# Mutating an antibody against a winged helix protein

The antibody covered a mostly helical surface, rich in charged and polar side chains, on a winged helix DNA-binding domain-containing protein from Candidatus Marsarchaeota group 2. Nothing was assayed: all structures and effects on binding were a model's predictions.

Target: MSERVKIRLYILLTLYVYRELSFMGIYKILNGRFKLTKGRLDYHLKQLCQEGLLTYRKSFPFLDGSRVKYRITQKGIDEITEIRNMIEVHIGDFDNEH

Starting antibody Fv: VH: QVQLQESGAEVMKPGASVKISCKATGYTFTNYNMEWVKQRPGHGLEWIGEINPLLGRTYYNEKFKGKATFTADTSSNTAYMQLSSLTSEDSAVYYCARNKSGMNYWGQGTTLTVSS VL: DIELTQSPATLSVTPGDSVSLSCRASQSVQDNLHWYQQKSHESPRLLIKYASTLASGIPSRFSGSGSGTDFTLSINSVETEDFGMYFCQQTFELPFTFGGGTKLEIK

The predicted pose of the binder on its target:
């Protein structure tokens, strides 16, 4: 699995678990696992929003766009659910053959 | 053959609490969120909230915070919604529904009547 | 909260007619818009998921279109079993919300 795919999956899983995080919240969680620049994270977040897997909103008190919170959409949850289903089927097949 | 079987109709007095169950069969219970929906004539469909049975995490529509409480029992594949401090405004049909790219399977509905 | 406005409130048609039902969102929901049918004394049934994808087991006379804020459910050649209520729902952000519904009734 490419590093790009792993980073995207971890972003989705992180927001699936935490529901809502700021840019820096996501960065701190992922930076411990991936060698990830802020620019590269920003690119992935924008792509996931464009694909409809994430959404964002501005948080109070900063209405000028200086503080953005990210959330997973139902489409993003559906994608994680499909991956989890595939993993469960694969593990089940392995166990049955032993 | 996904099935969501809700508990039977309830007639309750104001101030009481009720627990509605939703037993899931035909799929892996922990794979999908369970949604709860209220329907009253004149008010359409209202989303109450959801539970993630895998994580136990809940989200409540602000309108129902303090009114509804969700739980899930993964050993019996059953989701529960408790409604507290019942009033006549709580008289409605309540549905559970599985969320898989939309609410693709619904329970048969539980009619709650709150009367003095 | 994202408000969904359905129009018309009631649509009276003769079997065989083709119809379109409207759902408008107060802000963009992209394609995170679903359509449900509810017949009298029944649970809702998912018709269209993600604006345009037909749900499993739903006849091909149903179709959905739109994105962003304006969505349409179309029924080509209405059949007698199609009469009932139709609801749109957004799942773009929490809380999820439903439209007020459109009643499809026989003329």
């Amino acid at each position: 699995m490419s590093e790009r795919v792993k980073i995207r999956l971890y972003i989705l899983l992180t927001l699936y678990v935490y529901r809502e995080l700021s840019f820096m919240g996501i960065y701190k969680i992922l930076n411990g696992r991936f060698k990830l620049t802020k620019g590269r994270l920003d690119y992935h977040l924008k792509q996931l929003c464009q694909e409809g897997l994430l959404t964002y909103r501005k948080s109070f008190p900063f209405l000028d766009g200086s503080r953005v919170k990210y959330r997973i959409t139902q489409k993003g949850i559906d994608e994680i659910t499909e991956i989890r289903n595939m993993i469960e089927v694969h593990i089940g097949d392995f166990d049955n053959e032993h | 053959q996904v099935q969501l079987q809700e508990s039977g109709a309830e007639v309750m007095k104001p101030g009481a609490s009720v627990k509605i169950s939703c037993k899931a069969t035909g799929y892996t219970f922990t794979n999908y969120n369970m949604e709860w929906v209220k329907q009253r004539p004149g008010h359409g469909l209202e989303w109450i909230g959801e539970i993630n049975p895998l994580l136990g995490r809940t989200y409540y529509n602000e309108k129902f915070k303090g009114k509804a409480t969700f739980t899930a029992d993964t050993s019996s594949n059953t989701a529960y919604m408790q409604l507290s401090s019942l009033t006549s405004e709580d008289s409605a049909v309540y549905y559970c529904a599985r969320n898989k790219s939309g609410m693709n399977y619904w329970g048969q509905g539980t009619t709650l009547t709150v009367s003095s | 909260d994202i408000e969904l406005t359905q129009s018309p409130a009631t649509l009276s048609v003769t079997p065989g007619d083709s119809v379109s039902l409207s759902c408008r969102a107060s802000q963009s929901v992209q394609d995170n818009l679903h359509w449900y049918q509810q017949k009298s004394h029944e649970s809702p049934r998912l018709l269209i998921k993600y604006a345009s994808t037909l749900a499993s087991g739903i006849p091909s006379r149903f179709s959905g279109s739109g994105s962003g804020t304006d969505f349409t459910l179309s029924i080509n050649s209405v059949e007698t079993e199609d009469f009932g209520m139709y609801f749109c729902q957004q799942t773009f952000e929490l809380p999820f919300t439903f439209g007020g519904g459109t009643k499809l009734e026989i003329k």

Numbering runs sequentially along each chain rather than following an antibody scheme. Antibody residues are marked heavy or light, and all others belong to the target.

The helix from Gln74 to Glu88 met heavy CDR1, heavy CDR3 and the light chain, while Tyr16, Val17 and Arg19 met heavy CDR2. Each candidate was built from and compared with the reference, the best design so far, initially the starting antibody.

## Isoleucine in place of heavy Thr30, tryptophan in place of light Asp31, arginine in place of light Tyr50

The heavy Thr30 backbone hydrogen-bonded to Arg84. Light Asp31 formed a salt bridge with Lys75, while light Tyr50 rested against Lys75 and hydrogen-bonded to Asp78. This candidate was predicted to bind far less avidly than the reference. It could not be placed reliably, but removing an acid and adding a positive charge near Lys75 may have caused repulsion.

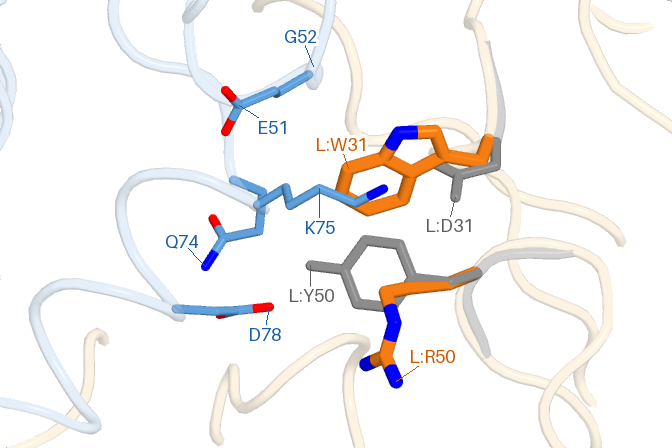
Light Arg50 and light Trp31 are overlaid on the earlier pose near Lys75 and Asp78, with old side chains gray, new ones orange and target residues blue. Here and below, any dashes link polar atoms that lie close in one sampled model; the text counts only contacts that most of the models share.

## Asparagine in place of heavy Ser101

Heavy Ser101 hydrogen-bonded to Asp78 through both backbone and side chain. Severe impairment of modelled binding followed the mutation. No dependable pose emerged; perhaps the longer amide could not fit where the small hydroxyl had.

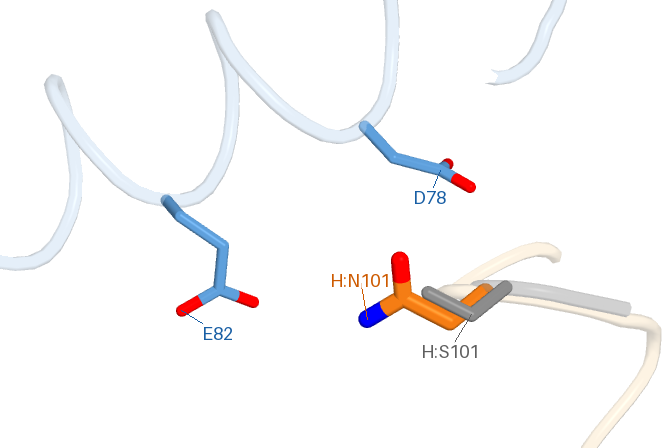
Asparagine replaces heavy Ser101 near Asp78 and Glu82.

## Serine in place of heavy Asn31, asparagine in place of heavy Arg57, tyrosine in place of light Phe92

Heavy Asn31 hydrogen-bonded to Asn85 and Glu88. Heavy Arg57 bonded to the Tyr16 and Val17 backbones and lay against the similarly charged Arg19, while light Phe92 grazed Thr55 and Thr73. The antibody bearing these mutations was expected to stick worse than the reference. Its placement was uncertain, and no single mutation could be blamed.

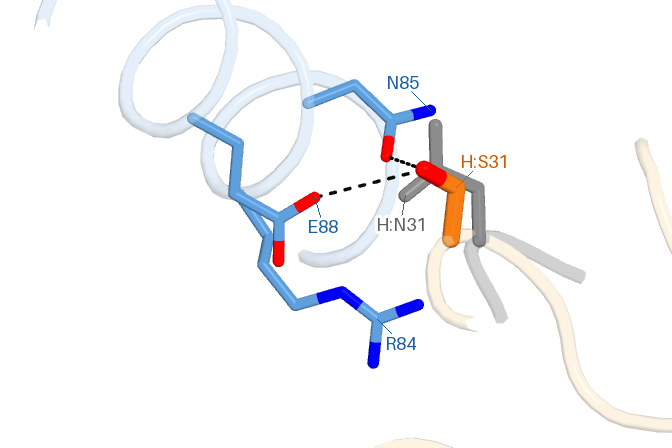
Serine replaces heavy Asn31 near Asn85 and Glu88.

## Isoleucine in place of heavy Leu55

Heavy Leu55 nestled against Tyr16. The isoleucine candidate was predicted to bind less avidly than the reference. Its contacts were unresolved, but since both residues are hydrophobic, branching nearer the backbone may have spoiled the fit.

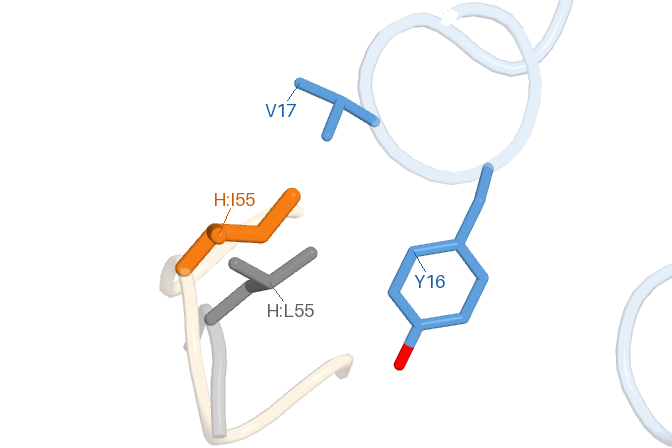
Isoleucine replaces heavy Leu55 near Tyr16 and Val17.

## Tryptophan in place of heavy Arg57, threonine in place of heavy Asn99, tyrosine in place of light Asn32

Heavy Arg57 contacted Tyr16, Val17 and Arg19, heavy Asn99 packed and hydrogen-bonded with Gln74, and light Asn32 brushed Lys75. The computed consequence was greatly impaired binding. No trustworthy pose explained it, although the added rings might have crowded the interface.

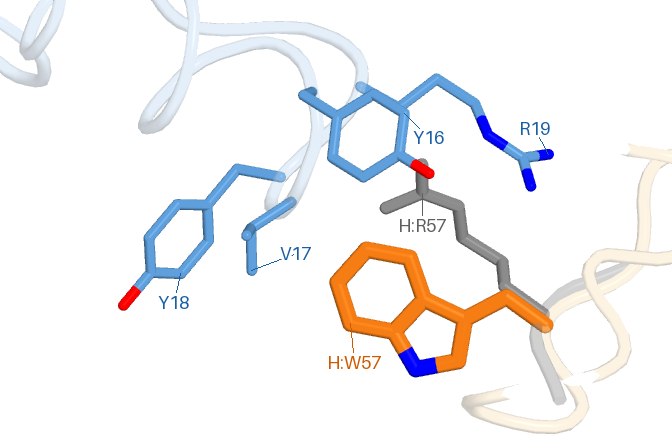
Tryptophan in place of heavy Arg57 is overlaid on the earlier pose near Tyr16, Val17 and Arg19.

## Aspartate in place of heavy Asn31, proline in place of heavy Thr58, phenylalanine in place of light Leu94

Heavy Asn31 bonded to Asn85 and Glu88, whereas heavy Thr58 scarcely reached Arg19 and light Leu94 skimmed Arg71. This antibody was expected to stick far worse than the reference. With its pose unsettled, the effects of new charge, backbone restriction and bulk could not be separated.

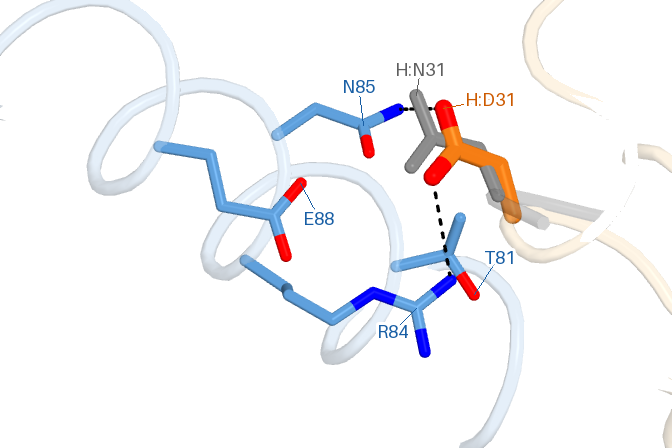
Aspartate replaces heavy Asn31 near Thr81, Arg84, Asn85 and Glu88.

## Aspartate in place of heavy Asn31

Here only the amide bonding to Asn85 and Glu88 was changed. The candidate was predicted to bind less avidly than the reference. It lacked a reliable pose, but repulsion from Glu88 was plausible. The milder loss suggested that the previous candidate's other mutations had added harm.

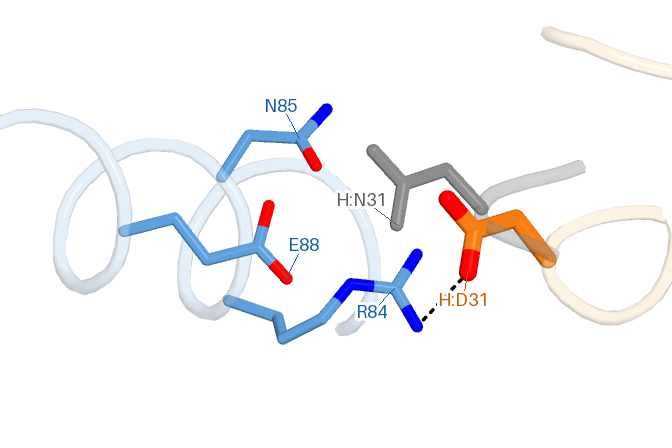
Aspartate replaces heavy Asn31 near Arg84, Asn85 and Glu88.

## Tyrosine in place of heavy Asn31

The same partner of Asn85 and Glu88 became aromatic, with essentially no net effect on modelled binding. Tyrosine lay against Arg84, Asn85 and Glu88 and still hydrogen-bonded to Glu88, so new packing may have offset the lost Asn85 bond. The mutation was not kept.

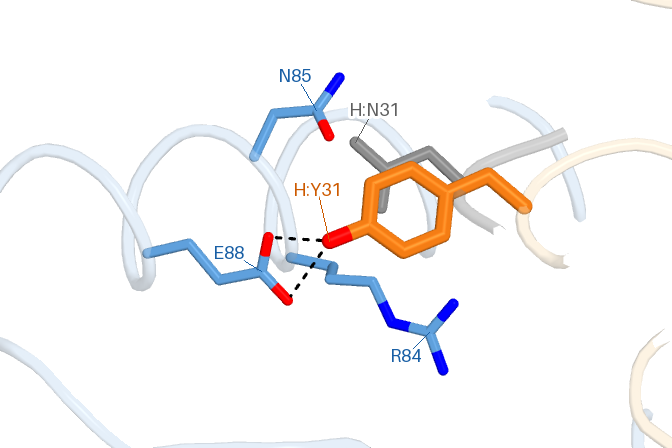
Tyrosine replaces heavy Asn31 near Arg84, Asn85 and Glu88.

## Tyrosine in place of light Gln30

Light Gln30 made only glancing contact with Cys49 and Gly52. The antibody bearing tyrosine was expected to stick much worse than the reference, still the starting design. No clear pose emerged; the site may have lacked room for a rigid ring.

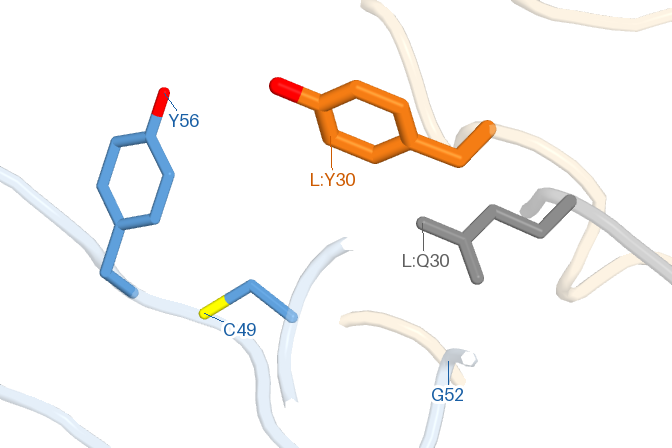
Tyrosine replaces light Gln30 near Cys49, Gly52 and Tyr56.

## Phenylalanine in place of heavy Lys100

Heavy Lys100, in CDR3, hardly reached Asp78. This candidate was predicted to bind far more avidly and became the reference. The ring packed against Asp78 and Thr81, suggesting that covering the helix was worth more than a loosely placed opposite charge. Elsewhere, heavy Thr28 gained a hydrogen bond to Glu88, heavy Asn31 settled against Arg84 and heavy Tyr32 against Asn85, although heavy Asn99 lost its Gln74 packing.

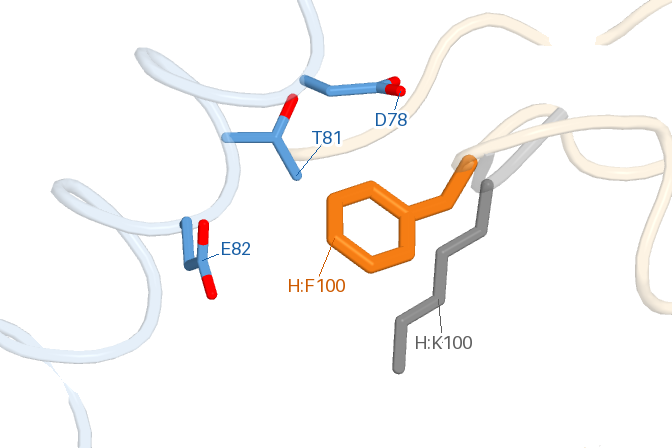
Phenylalanine replaces heavy Lys100 near Asp78, Thr81 and Glu82.

## Tyrosine in place of heavy Asn31, alongside heavy Phe100

Heavy Asn31 now leaned on Arg84 and hydrogen-bonded to Arg84, Asn85, Glu88 and, through its backbone, Thr81. Enhancement of modelled binding followed the mutation, which was carried forward. Tyrosine retained the Arg84 packing and the Thr81 and Glu88 bonds. Heavy Asn99 regained its Gln74 packing, while heavy Thr30 lost its Arg84 bond and heavy Tyr32 its Asn85 packing. Since this mutation had been neutral earlier, heavy Phe100 probably changed how the loop sat.

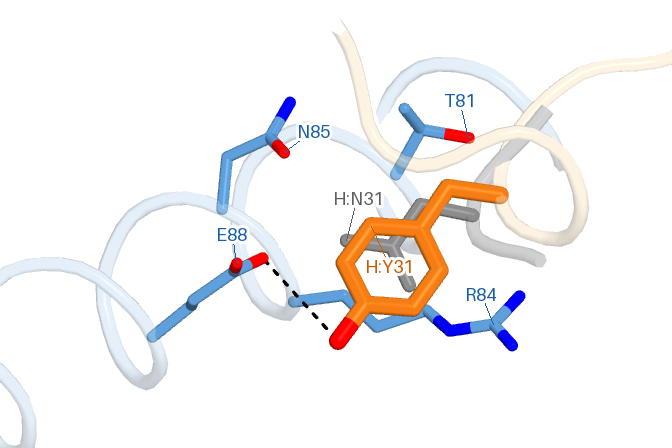
Tyrosine replaces heavy Asn31 near Thr81, Arg84 and Glu88.

## Isoleucine in place of heavy Asn33, glutamine in place of heavy Arg57, asparagine in place of light Thr91

Heavy Asn33 grazed Gln74 and Ile77, heavy Arg57 bonded to the Tyr16 and Val17 backbones beside Arg19, and light Thr91 rested on Gln74. The mutated antibody was expected to stick better and became the reference.

Isoleucine packed against Ile77, glutamine kept the Val17 bond, and asparagine stayed against Gln74. Light Gln30 gained hydrogen bonds to the Cys49 and Gly52 backbones, and heavy Asn99 now bonded to Gln74 through its own backbone. Hydrophobic contact and relief of repulsion from Arg19 could both have helped, but no mutation was tested alone.

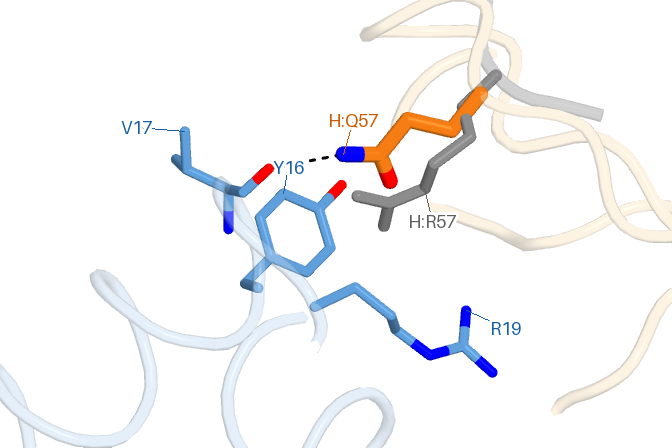
Glutamine replaces heavy Arg57 near Tyr16, Val17 and Arg19.

## Aspartate in place of heavy Glu50, proline in place of heavy Leu55, glycine in place of heavy Ser101

Heavy Glu50 formed a salt bridge with Arg19, heavy Leu55 lay against Tyr16, and heavy Ser101 bonded to Asp78. This candidate was predicted to bind less avidly than the reference. The pose shifted, though the salt bridge survived. Proline merely brushed Val17, and glycine kept only the backbone bond to Asp78, so either loss could have contributed.

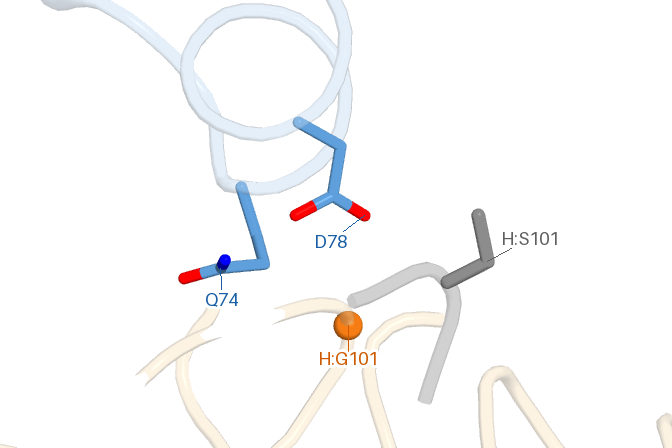
Glycine replaces heavy Ser101 near Gln74 and Asp78.

## Tyrosine in place of heavy Asn52, glutamate in place of heavy Tyr59 and of light Asp31

Heavy Asn52 hydrogen-bonded to Tyr16, heavy Tyr59 leaned on Arg19, and light Asp31 paired with Lys75. The computed result was severely impaired binding. Heavy Tyr52 bonded and packed with Tyr16, and heavy Glu59 formed a salt bridge with Arg71, but light Glu31 found no steady partner and heavy Leu55 lost its Tyr16 packing. The new contacts apparently could not repay those displaced.

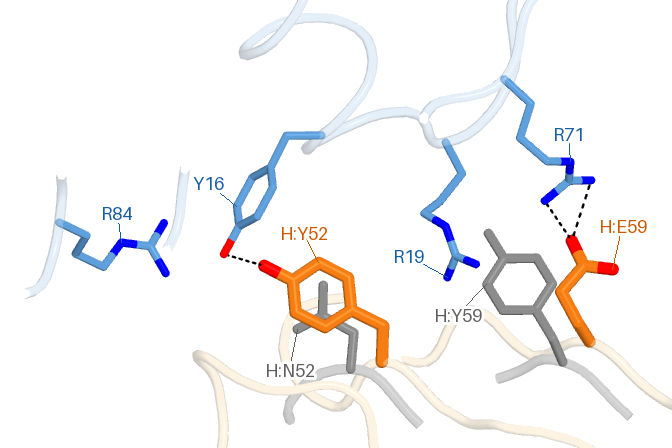
Tyrosine replaces heavy Asn52 and glutamate replaces heavy Tyr59 near Tyr16, Arg19 and Arg71.

## Serine in place of heavy Tyr31

Heavy Tyr31 lay against Arg84, its backbone bonded to Thr81. The antibody bearing serine was expected to stick about as well as the reference, which was retained. The Thr81 bond persisted. Hydrogen bonds from heavy Thr28 to Glu88 and heavy Thr30 to Arg84, plus heavy Leu54 packing against Tyr16, may have compensated for the missing ring.

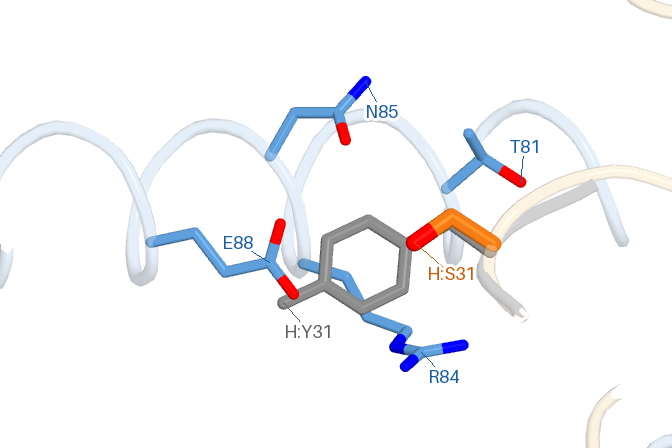
Serine replaces heavy Tyr31 near Thr81, Arg84 and Glu88.

## The resulting antibody and what the target favored

The best design overall was: VH: QVQLQESGAEVMKPGASVKISCKATGYTFTYYIMEWVKQRPGHGLEWIGEINPLLGQTYYNEKFKGKATFTADTSSNTAYMQLSSLTSEDSAVYYCARNFSGMNYWGQGTTLTVSS VL: DIELTQSPATLSVTPGDSVSLSCRASQSVQDNLHWYQQKSHESPRLLIKYASTLASGIPSRFSGSGSGTDFTLSINSVETEDFGMYFCQQNFELPFTFGGGTKLEIK

It carried heavy Tyr31, heavy Ile33, heavy Gln57, heavy Phe100 and light Asn91. Its interface was confidently modelled, and its predicted binding was far better than the start's.

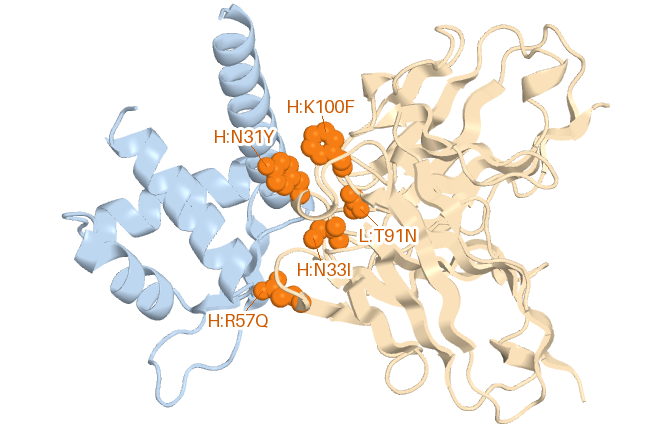
The final complex shows the target in pale blue, the antibody in pale orange and the mutated side chains as orange spheres.

Above all, the predictions favored an aromatic ring at heavy 100, covering Asp78, Thr81 and Glu82, beside a small hydroxyl at heavy 101 for Asp78. As a group, they also favored a hydrophobe at heavy 33 against Ile77 and neutral amides at heavy 57 and light 91. Heavy 31 accepted tyrosine or serine in the final setting.

The favored designs preserved heavy Leu55 and heavy Asn52 at Tyr16, heavy Glu50 and heavy Tyr59 at Arg19, heavy Asn99 at Gln74, heavy Tyr32 at Thr81 and Asn85, and light Asp31 and light Tyr50 at Lys75. Single mutations argued against an acid at heavy 31, isoleucine at heavy 55, a larger amide at heavy 101 and a ring at light 30.